Mutating a Minibinder Against Ribose-5-Phosphate Isomerase B

The starting design was a helical minibinder of 63 residues, modelled against bacterial allose-6-phosphate isomerase, also called ribose-5-phosphate isomerase B.

Target sequence: MKYFIAADHAGIDIKKYVKELFESKGHEVEDLGPYSKDRVDYPDFAVKVCEKVLANKNSFGILICGSGIGMSMSANKFDGIRAALCHNEYSAKMAREHNDANIMCLGERVSGYGMIEAIIDSWLASSFEGGRHEQRVEKINALGKMGSCRR

Starting binder sequence: GVEFDEEFMEWVRENPDLLRLYEEGEFEDLEFKYRLFQRARERGELEPFKRIIERIIARRMNQ

However plausible, the structures and binding effects described here were computed, not measured.

The binder met the target with its third and fourth helices. Binder residues Leu36, Ala40, Phe49 and Ile52 gathered around target Tyr113, with Leu36 and Ile52 also reaching target Tyr17. Salt bridges linked binder Arg35 to target Asp13, binder Arg39 to target Glu108, binder Arg55 to target Glu117, and binder Lys33 and Arg60 to target Glu20. Each variant was made by mutating the best binder so far, called the incumbent.

1. R60H was predicted to impair binding severely. In helix 4, Arg60 had formed a salt bridge with target Glu20. Histidine is shorter and mostly uncharged, so it probably could not maintain that pairing, although the variant could not be placed reliably on the target.

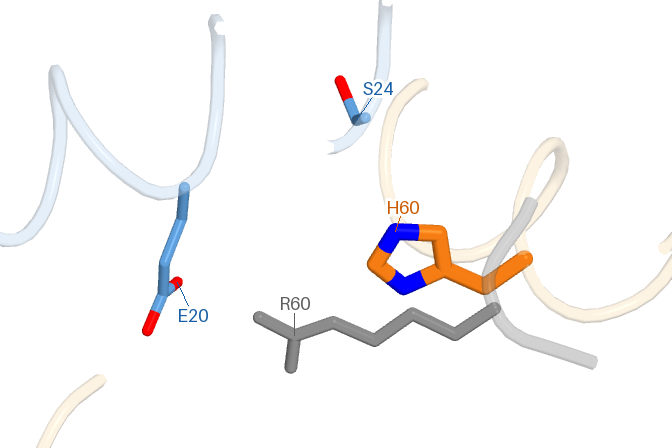
R60H near target Glu20 and Ser24, with the old side chain in gray, the new one in orange and target residues in blue. Each close-up shows one of several predicted models, with close polar atoms joined by dashes; the text goes by what most predictions agree on, which may be fewer bonds.

2. R35H/I56W scored far below the incumbent. Arg35 in helix 3 had paired with target Asp13, while Ile56 in helix 4 had rested against target Leu21 and Ser24. No dependable binding geometry emerged. The lost charge, the bulky tryptophan or both may have been responsible.

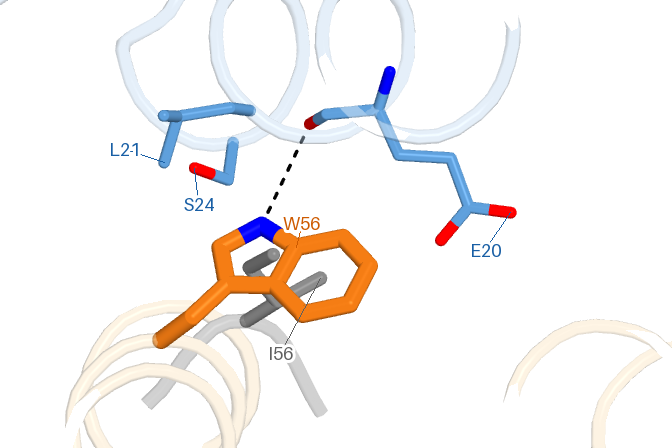
I56W beside target Glu20, Leu21 and Ser24.

3. With L36R/R59V, computed binding went down sharply. Leu36 had nestled among target Asp13, Tyr17 and Tyr113, and binder Arg59 had hydrogen-bonded to target Ser24. The variant's placement was uncertain. Forcing a charge into a largely nonpolar cluster seemed the likelier problem, but neither mutation was tested alone.

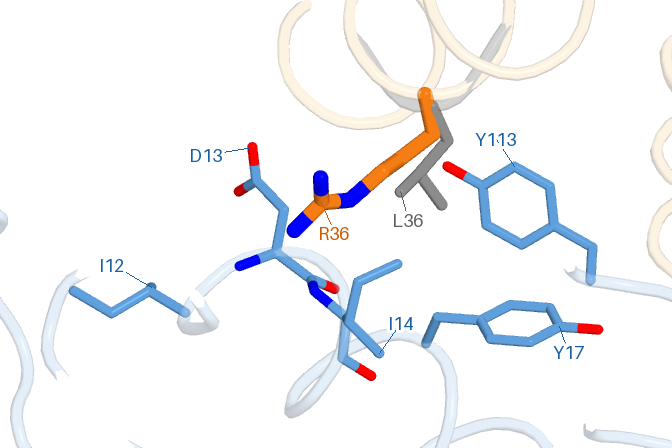
L36R, overlaid on the earlier design's pose, among target Ile12, Asp13, Ile14, Tyr17 and Tyr113.

4. F32N was predicted to improve binding, and this variant became the incumbent. Phe32 in helix 3 had lain against target Asp13 and Lys16. Asparagine kept the lysine contact and hydrogen-bonded to the aspartate's side chain and backbone, suggesting that a small amide suited this charged patch better than an aromatic ring. Elsewhere, binder Asp29 gained a salt bridge to target Lys16 and binder Leu36 reached target Ile14, while binder Arg39 lost its hydrogen bond to the backbone of target Glu108.

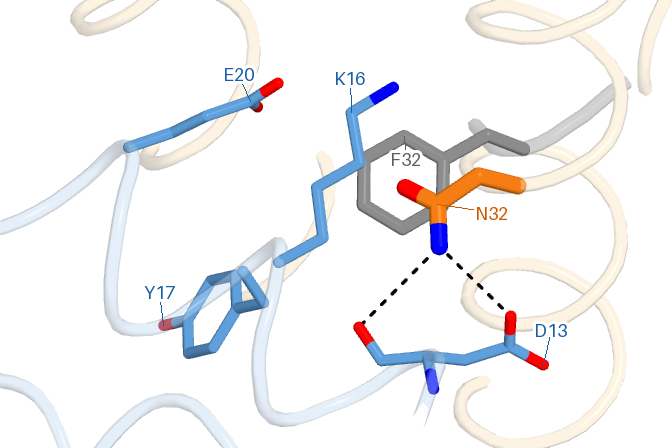
F32N with target Asp13, Lys16, Tyr17 and Glu20.

5. P48E was superior by the score and was carried forward. Pro48 in helix 4 had made no lasting target contact, whereas glutamate lay against target Gly114. Binder Arg39 recovered its hydrogen bond, and binder Asp29 lost its new salt bridge. The added contact may have helped, as may the removal of proline, which often strains a helix.

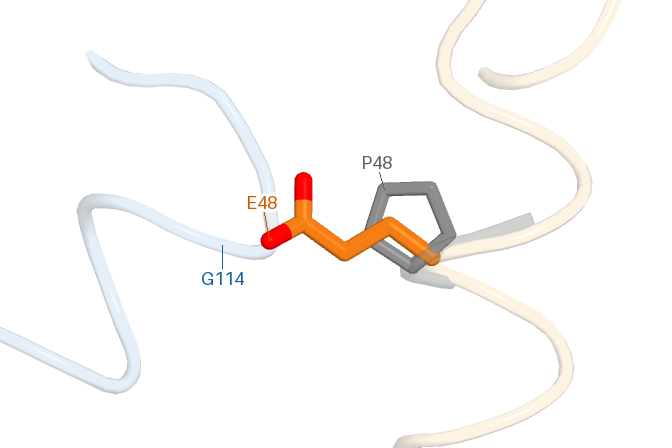
P48E beside target Gly114.

6. E45M/R59S was expected to hurt binding. Glu45 in helix 4 had hydrogen-bonded to the backbone of target Tyr113; methionine instead leaned on target Gly112, and binder Glu48 lost touch with target Gly114. Ser59 preserved contact with target Ser24 and hydrogen-bonded to its backbone. The contacts therefore pointed toward position 45, without isolating it as the cause.

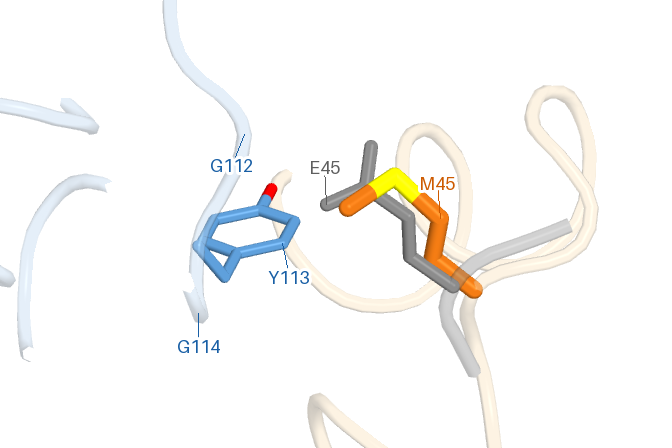
E45M near target Gly112, Tyr113 and Gly114.

7. E45K scored below the incumbent. Lysine gave up the hydrogen bond to the backbone of target Tyr113 and found no stable partner, although binder Glu48 gained a hydrogen bond to the backbone of target Gly114. A carboxylate can accept a hydrogen bond from a backbone NH, whereas lysine's side chain cannot and methionine's does so poorly, which could explain both this result and the previous one.

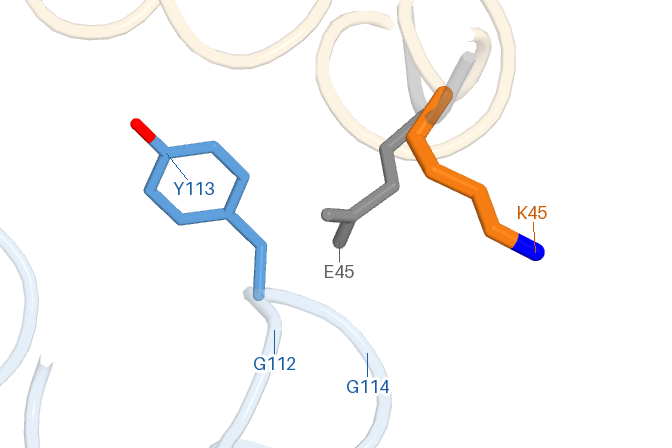
E45K near target Gly112, Tyr113 and Gly114.

8. I52F/I56V was far inferior by the score. In helix 4, Ile52 had fitted among target Tyr17, Tyr113 and Glu117, and binder Ile56 against target Glu20, Leu21 and Ser24. The modelled complex was too uncertain to interpret. Both replacements were hydrophobic, so the trouble plausibly lay in shape: too much bulk at 52, too little at 56, or both.

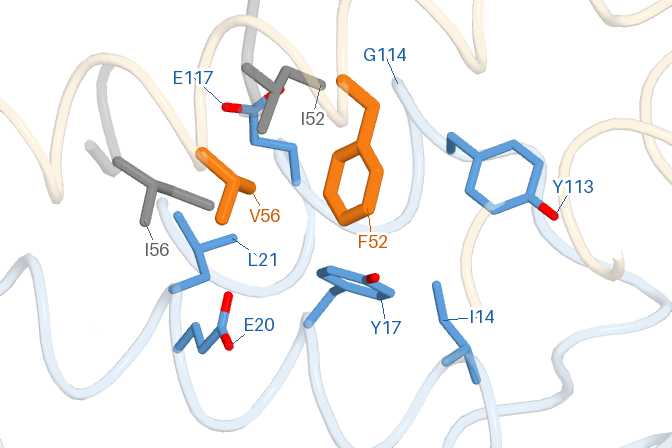
I52F/I56V with target Ile14, Tyr17, Glu20, Leu21, Tyr113, Gly114 and Glu117.

9. Computed binding went up with D17N/I57M, and both mutations were kept. Neither binder position, 17 in helix 2 or 57 in helix 4, touched the target consistently before or after. However, binder Leu36 regained contact with target Tyr17, and binder Gln63 gained a hydrogen bond to the backbone of target Glu23. The benefit was presumably indirect and could not be assigned to either mutation.

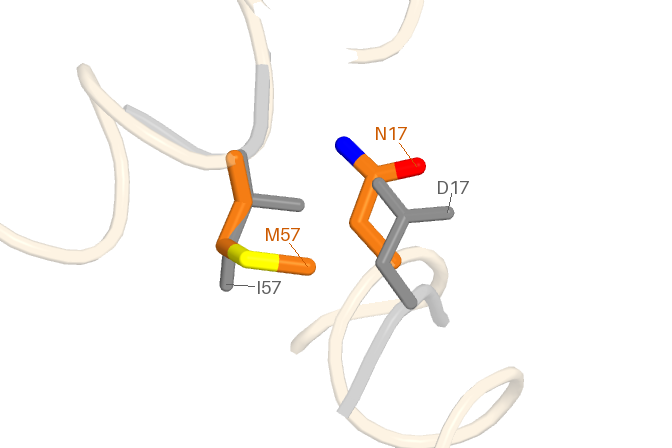
D17N/I57M, with no target residue near enough to be drawn.

10. E10R/R43T scored above the incumbent and replaced it. Position 10 in helix 1 had no persistent target contact with either side chain. Arg43 in helix 3 by now only grazed target Glu108, Ser111 and Gly112, and threonine made no regular contact at all. The contacts did not explain the gain.

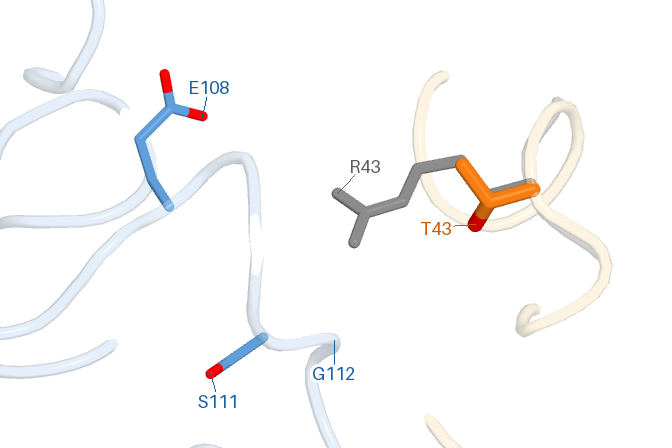
R43T near target Glu108, Ser111 and Gly112.

11. E45Y was predicted to impair binding greatly. Glutamate had both rested on target Tyr113 and hydrogen-bonded to its backbone, whereas the new tyrosine merely brushed it. Binder Glu48 again gained a hydrogen bond to the backbone of target Gly114, evidently without compensating. Methionine, lysine and tyrosine had all forfeited the same hydrogen bond, strengthening the inference that it mattered.

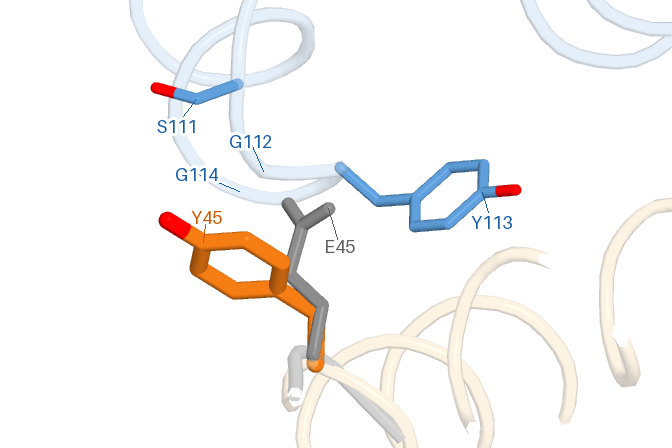
E45Y with target Ser111, Gly112, Tyr113 and Gly114.

12. R39D sent computed binding steeply down. From helix 3, Arg39 had held target Glu108 through a salt bridge and a hydrogen bond to its backbone. Aspartate lost these and hydrogen-bonded to target Tyr113 instead. A short, negative side chain was probably a poor substitute for a long, positive one facing an acidic residue.

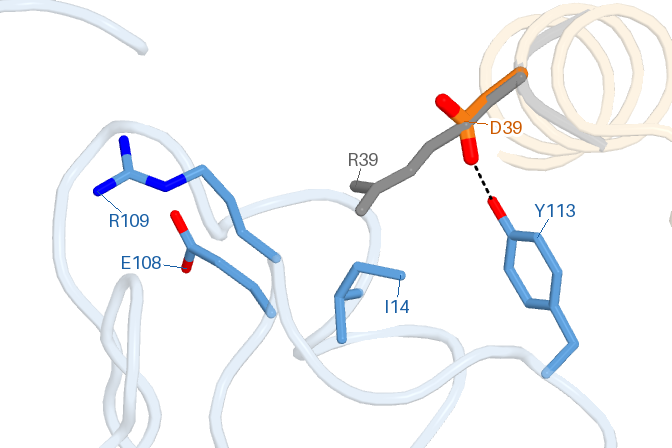
R39D among target Ile14, Glu108, Arg109 and Tyr113.

13. N32Y/I52M scored far below the incumbent. Tyr32 traded asparagine's hydrogen bonds with target Asp13 for bonds to target Glu20 and the backbone of target Tyr17. Met52 kept isoleucine's neighbours and added target Gly114. Among other shifts, binder Lys33 lost its salt bridge to target Glu20, binder Leu36 left target Ile14, and binder Ile56 exchanged target Glu20 for Tyr17. The new contacts apparently displaced more useful ones, though the share of each mutation remained unknown.

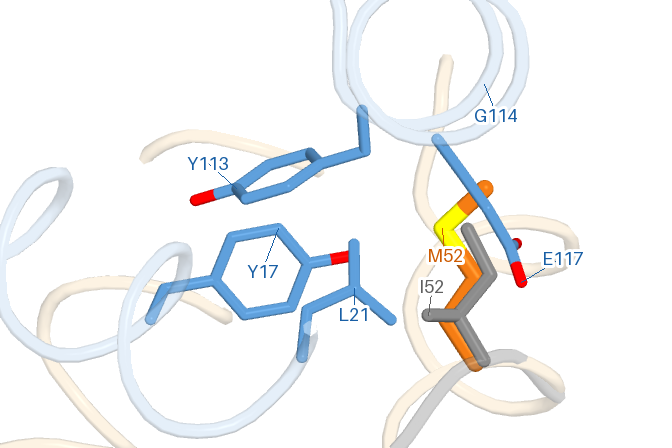
I52M among target Tyr17, Leu21, Tyr113, Gly114 and Glu117.

14. R39M/R55A was expected to hurt binding badly. The arginines, in helices 3 and 4, had formed salt bridges with target Glu108 and Glu117, respectively. No trustworthy complex was obtained, but neutral side chains could supply neither pairing. This agreed with the R39D result while leaving the separate contribution of binder Arg55 unresolved.

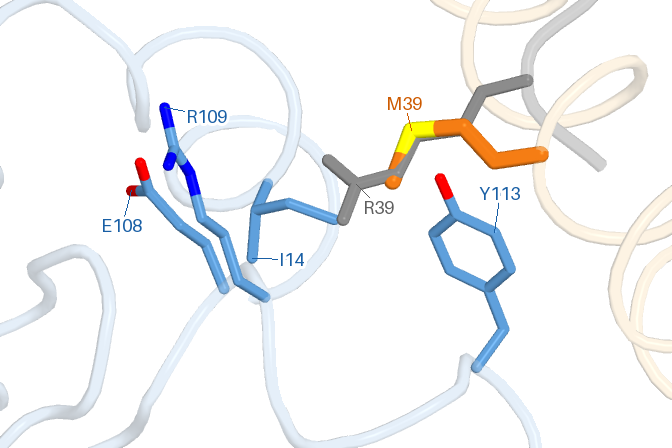
R39M among target Ile14, Glu108, Arg109 and Tyr113.

15. R59Y left computed binding essentially unchanged, and the incumbent stayed. Near the end of helix 4, tyrosine lay against target Ser24 just as arginine had. It removed a positive charge close to target Lys25, but binder Gln63 lost its hydrogen bond to the backbone of target Glu23. These effects may have cancelled, or each may have been minor.

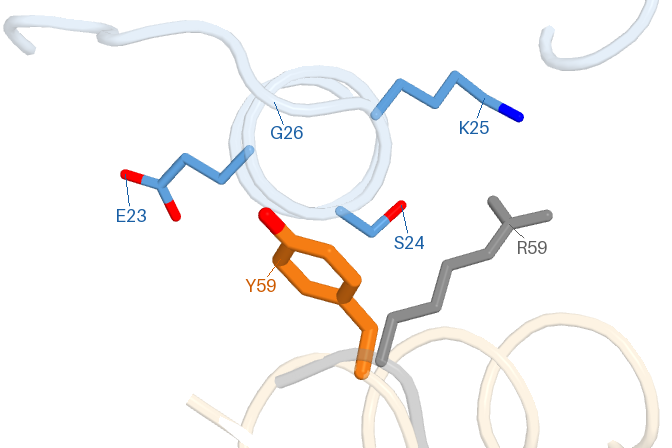
R59Y beside target Glu23, Ser24, Lys25 and Gly26.

16. K33I/I52F was markedly inferior by the score. It removed the helix 3 lysine that had paired with target Glu20 and enlarged the side chain facing target Tyr17 and Tyr113. Like the earlier variant containing I52F, it had no reliable placement. Crowding by phenylalanine was thus a reasonable suspicion, although that mutation was never examined alone.

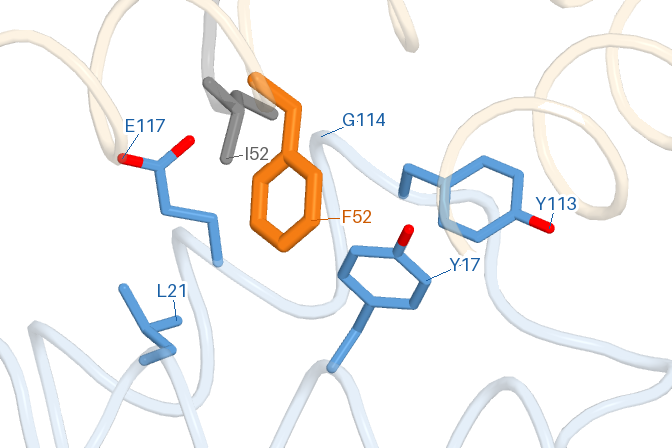
I52F among target Tyr17, Leu21, Tyr113, Gly114 and Glu117.

The best design overall was variant 10, carrying E10R/D17N/F32N/R43T/P48E/I57M. It scored far above the starting design, and its interface was predicted with confidence.

Final binder sequence: GVEFDEEFMRWVRENPNLLRLYEEGEFEDLENKYRLFQRARETGELEEFKRIIERIMARRMNQ

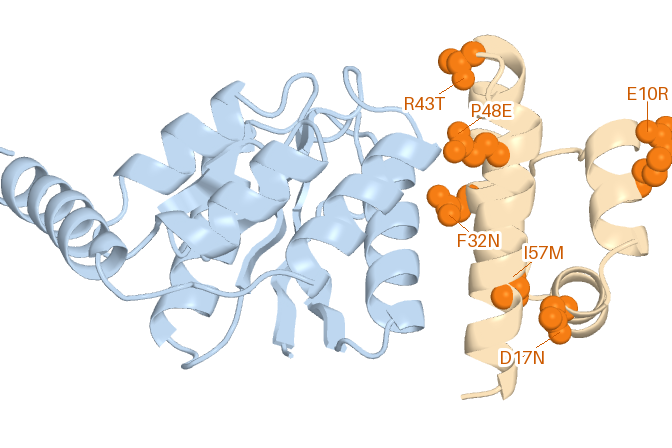
The final complex, with the target in pale blue, the binder in pale orange and the side chains changed from the start as orange spheres.

Against this target, the predictions favored a hydrophobic centre surrounded by well-matched polar groups. Binder Leu36, Ala40, Phe49, Ile52 and Ile53 together covered target Tyr17 and Tyr113, with binder Ile56 on target Leu21. Single mutations supported a small amide at binder position 32 for target Asp13, arginine at 39 and 60 for target Glu108 and Glu20, and glutamate at 45 and 48 beside target Tyr113 and Gly114. The positive charges of binder Lys33, Arg35 and Arg55 also appeared worth keeping, although, like the hydrophobic centre, they were probed only in paired mutations. Binder position 59 tolerated tyrosine, and position 43 did not need arginine. The predictions disfavored removing the arginines that paired with target acids or giving up the hydrogen-bond acceptor at 45, and, less certainly, placing charge at 36 or aromatic bulk at 32, 52 or 56.